The target was an ABM domain-containing protein.

Target sequence: MDLLIKHYVLRAKEGAAEALLAELGRLSELLSALDGVVGVDIWQDEADANRCIFIERWQSAAHYAEGSQRIDKAAFKALIAHLGAPPEVSTLNARGVGEG

Starting minibinder sequence: GPEEAVMELFDNWPKWKDAGLGFDPEELRKNATLVKISDDRFEILDKNGKVLYRLTVEQEAEDEFKVTVEKEGKPPKSWIIFLLN

All structures and effects on binding were computed by modelling the interface, and none was measured.

## Mutant 1

The Ser78Trp change was predicted to hurt binding severely. Binder Ser78, in strand 5, had formed a backbone-to-backbone hydrogen bond with target Val89, whereas the mutant could not be placed reliably on the target. The bulky indole may have obstructed this strand pairing. The starting design remained the parent sequence.

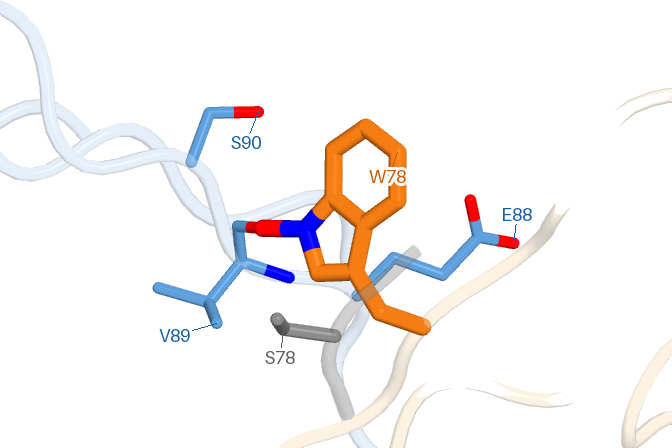
Ser78Trp is shown with the old side chain in gray, the new one in orange and target Glu88, Val89 and Ser90 in blue. Throughout, dashed lines are the polar contacts of just the one model drawn; the text goes by what most predictions agree on, which may be fewer bonds.

## Mutant 2

Swapping in Ala19Leu/Glu60Ala/Glu62Met/Ser78Met was expected to give a weaker binder. Binder Met78 kept the backbone bond to target Val89, but uncharged Met62 could not replace the loop's salt bridge to target Lys73. Binder position 19 lost its packing against target Arg11, position 60 its glancing contacts, and Leu84 its contact with target Lys77. No single change could be blamed, and none was kept.

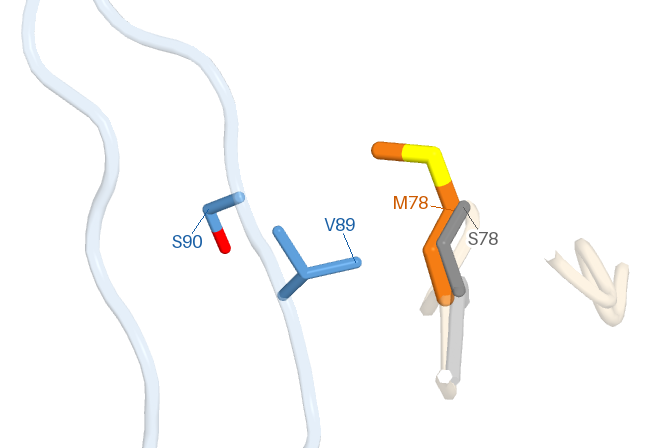
Ser78Met is shown beside target Val89 and Ser90.

## Mutant 3

For Trp13Phe, predicted affinity stayed about level with that of the parent sequence. Neither aromatic side chain at this binder loop position touched the target consistently, which probably explained the tolerance. The parent sequence was retained.

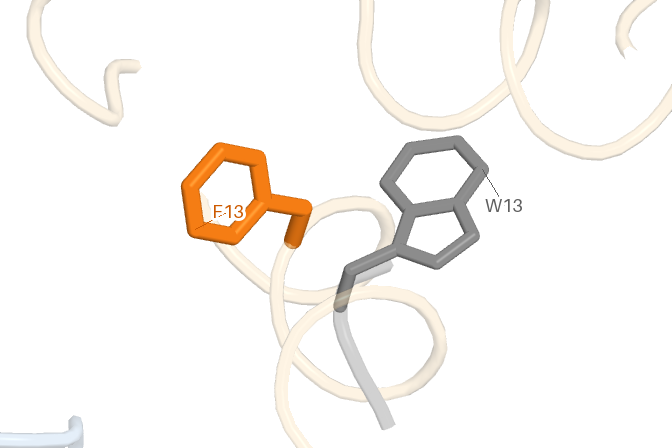
Trp13Phe is shown with no target residue close enough to draw.

## Mutant 4

The computed binding call for Trp16Asp/Glu62Pro/Ser78Val/Asn85Gln was a loss. Binder loop residue 16 traded packing against target Ala85 and Pro86 for a salt bridge to target Arg11. Binder Pro62 lacked the bridge to target Lys73, and Gln85 the light contact with target Lys77.

The binder also shifted: its Val78 packed against target Val89, its Lys66 ceased to, and its Lys77 paired with target Glu88. The new contacts apparently did not make up for those lost, and the changes were dropped.

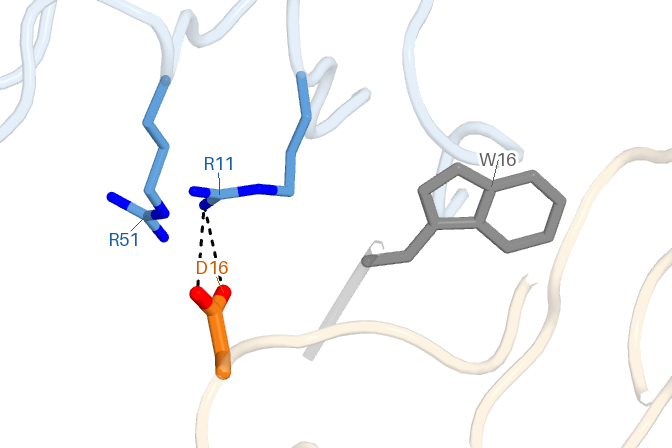
Trp16Asp is shown near target Arg11 and Arg51, with the old binder superimposed on the new pose.

## Mutant 5

Modelling indicated that Val51Ile would leave binding essentially untouched. This binder loop position had no persistent target contact with or without the extra methylene group. The change was not carried forward.

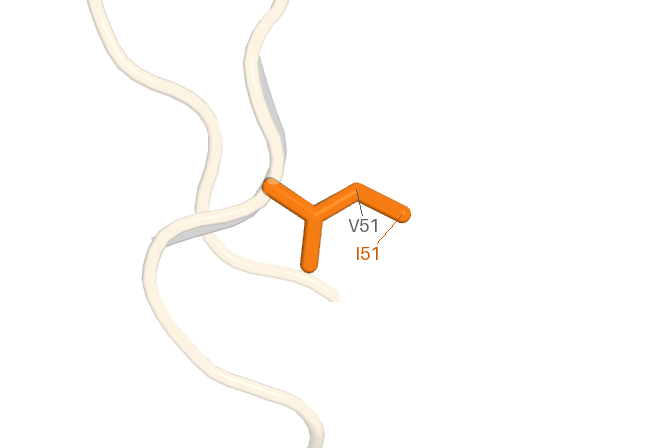
Val51Ile is shown with the old binder superimposed on the new pose and no target residue in drawing range.

## Mutant 6

Following Trp13Phe/Trp16Met/Ala19Glu/Trp79Phe, the target was predicted to be bound better than by the parent sequence. Binder Glu19 turned simple packing against target Arg11 into a salt bridge, although it also lay near the like charge of target Glu88. Binder Met16 kept contact with target Pro86 but not Ala85, while binder Phe13 made no consistent contact.

In strand 5, binder Trp79 had covered target Pro86, Pro87 and Glu88, but the smaller Phe79 reached only Glu88. Binder Leu9 and Asn12 gained packing against target Pro86, and binder Phe82 lost target Pro87. The gain could not be assigned to one change, and the whole mutant became the parent sequence.

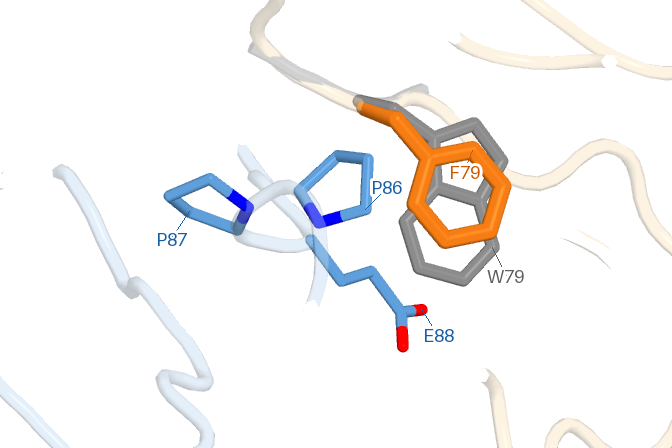
Trp79Phe is shown beside target Pro86, Pro87 and Glu88.

## Mutant 7

The Leu9Arg/Phe79Trp/Phe82Asp/Leu84Phe changes greatly hurt predicted binding, and no dependable complex emerged. In the parent sequence, Leu9 in helix 1 had rested on target Pro86, Phe79 on target Glu88, Phe82 on target Ile80, and Leu84 on target Lys77 and Ile80. Putting charges against nonpolar surfaces at binder positions 9 and 82 was a plausible cause, though neither change was isolated. The set was discarded.

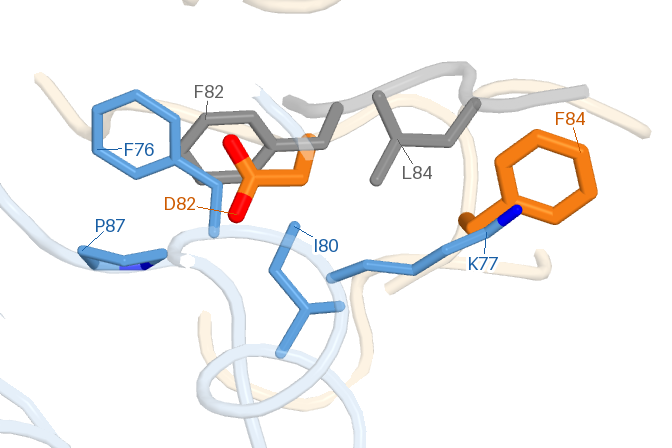
Leu84Phe and Phe82Asp are overlaid on the earlier design's pose near target Phe76, Lys77, Ile80 and Pro87.

## Mutant 8

Swapping in Phe79Ile gave a weaker binder in the prediction. Binder Ile79 touched target Pro86 and Pro87 as well as Glu88, and binder Phe82 regained target Pro87. However, binder Leu9 and Asn12 lost target Pro86, while binder Glu19 no longer lay near target Glu88. Wider contact at position 79 was thus not enough, perhaps because a branched aliphatic group fitted this surface less well than a flat ring. The parent sequence kept Phe79.

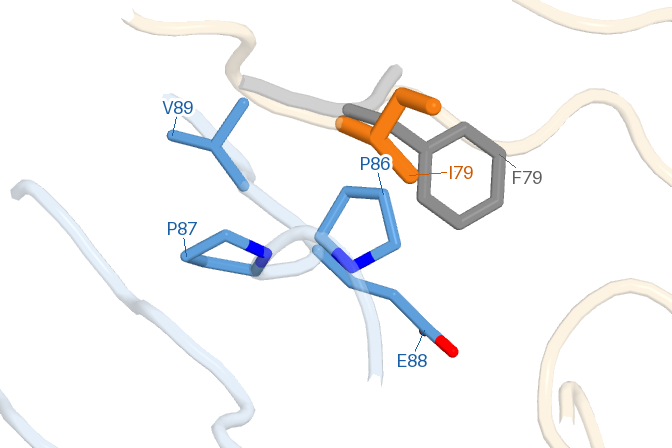
Phe79Ile is shown with target Pro86, Pro87, Glu88 and Val89.

## Mutant 9

For Phe79Trp, computed affinity rose above that of the parent sequence. The restored indole extended contact from target Glu88 to Pro86 and Pro87, and binder Phe82 again met target Pro87. Binder Leu9 lost target Pro86, and binder Glu19 lost both its bridge to target Arg11 and its proximity to target Glu88.

Since isoleucine had reached the same residues and fared worse, the advantage probably lay in a broad aromatic face, which packs well against proline rings. This mutant became the parent sequence, retaining Phe13, Met16 and Glu19.

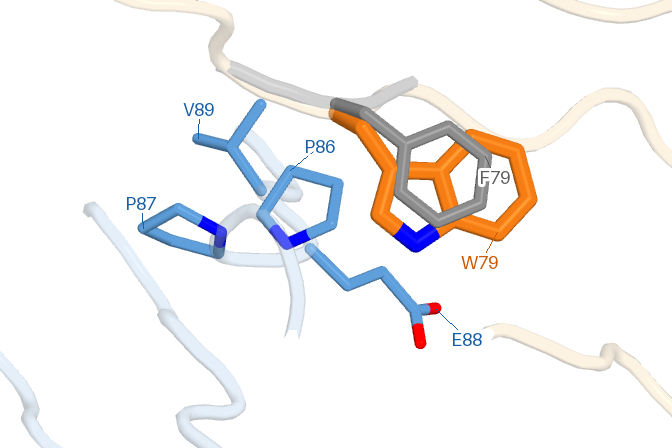
Phe79Trp is shown with target Pro86, Pro87, Glu88 and Val89.

## Mutant 10

The modelled binding call for Ser78Thr was a loss. Binder Thr78 preserved the backbone bond to target Val89 and added packing there, and binder Ile80 gained contact with target Tyr8. However, binder Lys66 now lay near target Lys6. That repulsion, or crowding of the paired strands by the added methyl group, may have outweighed the new packing. Ser78 was retained.

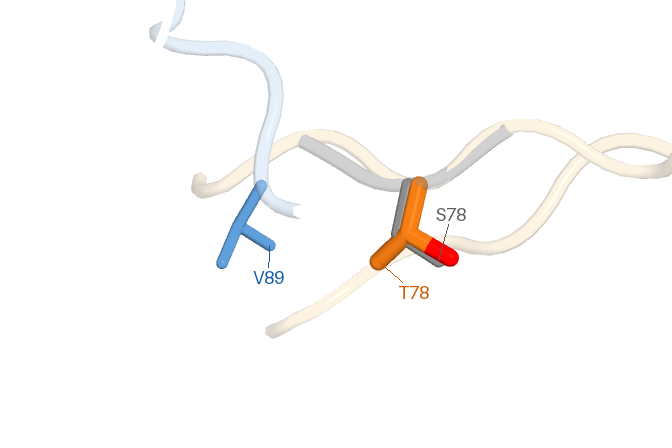
Ser78Thr is shown beside target Val89.

## Mutant 11

Modelling indicated that Phe13Leu/Glu62Ile/Ser78Asp/Phe82Glu would badly compromise binding. In the parent sequence, Phe13 had by now settled against target Gly84, Ala85 and Pro86, while Glu62 only grazed target Lys73. Binder Ser78 had paired with target Val89, and binder Phe82 had covered target Ile80 and Pro87. The mutant had no reliable bound orientation, possibly because it removed aromatic packing and put carboxylates on the pairing strand. It was discarded.

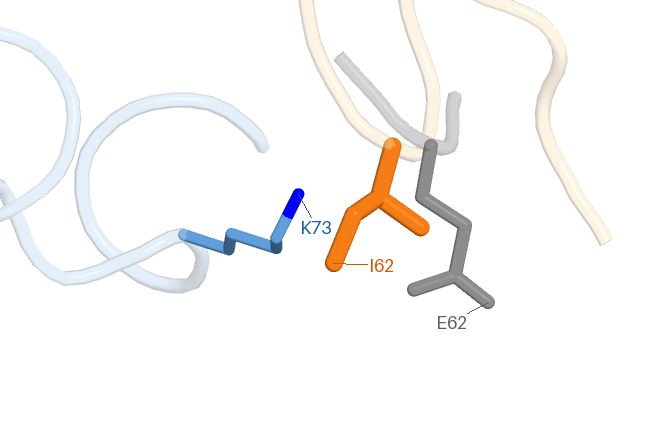
Glu62Ile is overlaid on the earlier design's pose near target Lys73.

## Mutant 12

Following Phe82Arg, the target was expected to be bound far worse than by the parent sequence. The binder's phenyl ring had lain against target Ile80 and Pro87, and with arginine no trustworthy complex was obtained. This isolated change suggested that the nonpolar patch needed a hydrophobic partner, consistent with the mutants carrying aspartate or glutamate here. Phe82 was kept.

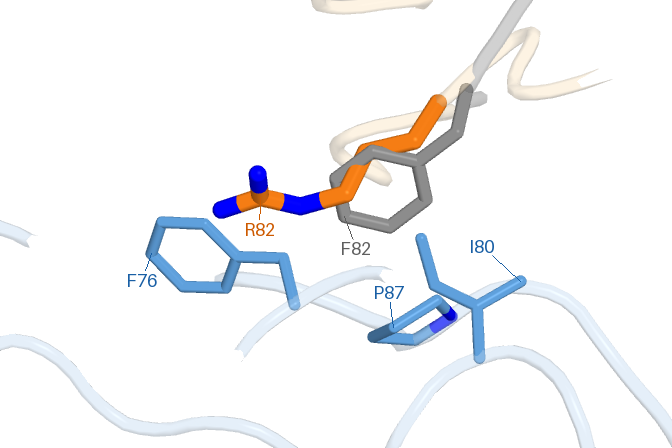
Phe82Arg is overlaid on the earlier design's pose near target Phe76, Ile80 and Pro87.

## Mutant 13

For Pro2Ala/Met7Gln/Met16Leu/Trp79Phe, predicted affinity fell. Binder positions 2 and 7, in helix 1, made no lasting target contact in either form. Binder Leu16 merely brushed target Ala85 and Pro86, whereas Met16 had packed against the proline. Binder Phe79 again reached only target Glu88, although binder Leu9 regained target Pro86. Thinner coverage of the prolines was a likely contributor, in line with mutant 9, and the parent sequence stood.

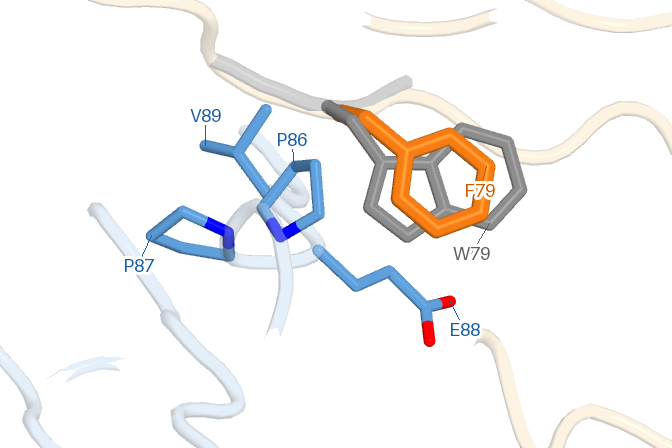
Trp79Phe is shown with target Pro86, Pro87, Glu88 and Val89.

## Mutant 14

The computed call for Ala61Pro/Glu62Val/Asp63Glu/Phe82Ala was a loss of binding strength. Binder Pro61 newly grazed target Ser68 and Gln69, and binder Val62 packed against the latter. Despite keeping its charge, binder Glu63 did not maintain the salt bridge from Asp63 to target Lys73. Binder Ala82 lost target Pro87 and scarcely reached target Ile80. Either the missing bridge or the missing ring could have been responsible, and the changes were dropped.

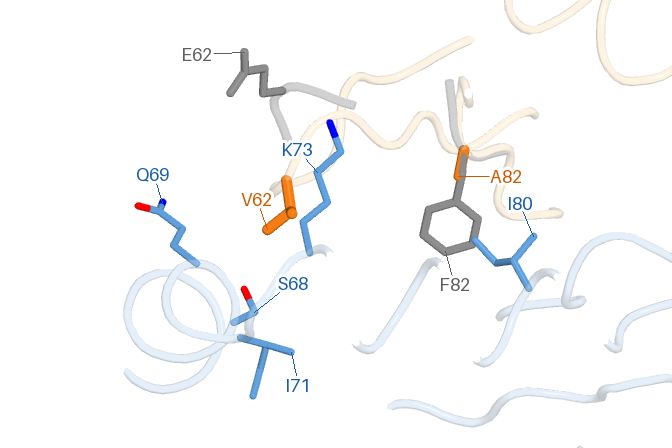
Glu62Val and Phe82Ala are shown with target Ser68, Gln69, Ile71, Lys73 and Ile80, with the old binder superimposed on the new pose.

## Mutant 15

The Leu84Asp change was predicted to hurt binding. Binder loop residue Leu84 had leaned on Lys77 and Ile80 in a target helix, whereas Asp84 made no stable contact, even with the lysine. Binder Met16 also lost target Pro86. This site appeared to reward nonpolar packing over a short acidic group, and Leu84 was retained.

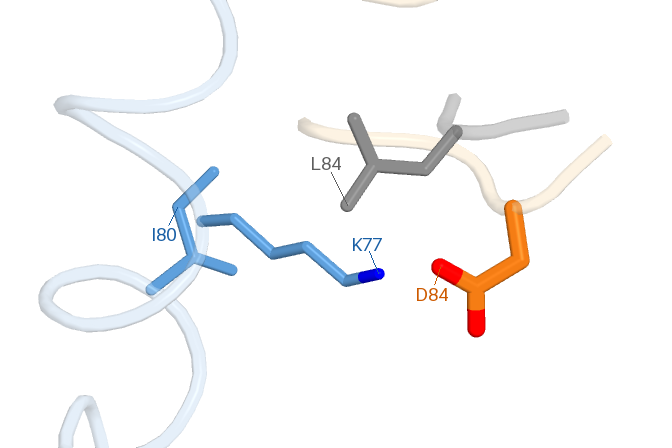
Leu84Asp is shown beside target Lys77 and Ile80.

## Mutant 16

Swapping in Asn12Glu was expected to give a stronger binder. This position in binder helix 1 had no persistent target contact in either the parent sequence or the mutant, and binder Phe82 lost its packing against target Pro87. The contacts did not explain the gain. The change was kept.

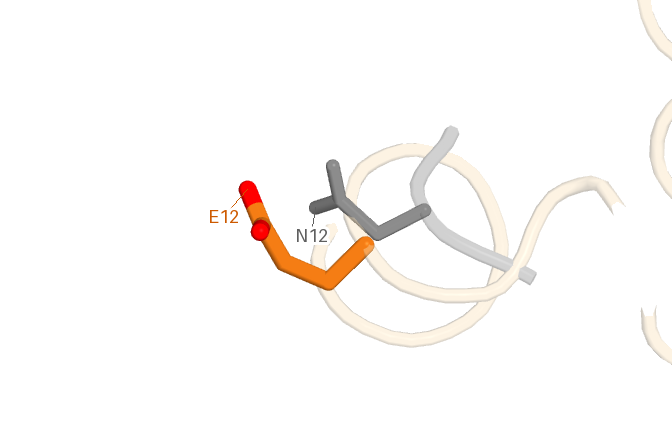
Asn12Glu is shown with no target residue near enough to draw.

## Final design and target preferences

Mutant 16 was the best design overall. It differed from the start by Asn12Glu/Trp13Phe/Trp16Met/Ala19Glu and was predicted to bind far better, with a confidently modelled interface.

Final sequence: GPEEAVMELFDEFPKMKDEGLGFDPEELRKNATLVKISDDRFEILDKNGKVLYRLTVEQEAEDEFKVTVEKEGKPPKSWIIFLLN

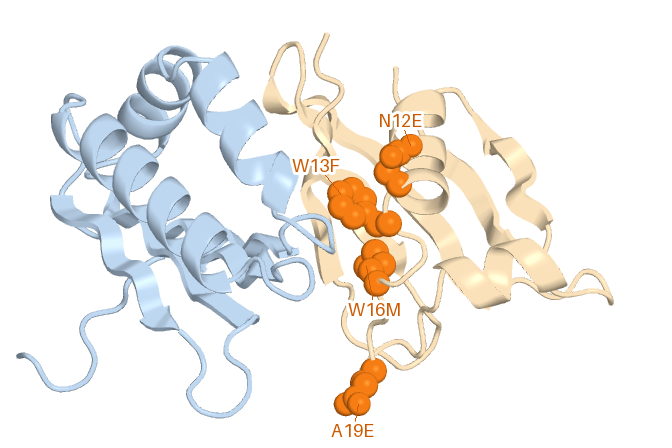
The final complex is shown with the target in pale blue, the binder in pale orange and side chains differing from the start as orange spheres.

The predictions favored a binder strand paired with the target through backbone hydrogen bonds, from binder Ser78 to target Val89 and from binder Ile80 to target Pro87. Small serine suited position 78, where even threonine was unfavorable. At binder position 79, facing target Pro86 to Glu88, tryptophan was preferred to phenylalanine, and phenylalanine to isoleucine. Binder Phe13, Met16 and Ile81 added nonpolar cover around target Pro86, and binder Lys66 lay against target Val89, although their individual benefits were not established.

Along the target helix, the predictions favored hydrophobic binder residues, with Phe82 against target Phe76 and Ile80 and Leu84 against target Lys77. Acidic binder Glu62 and Asp63 formed salt bridges with target Lys73, though they had been replaced only alongside other changes. The changes to avoid were added bulk at binder position 78, a smaller side chain at 79, charge at 82, aspartate at 84 and, less certainly, alanine at 82 or disruption of the acidic loop.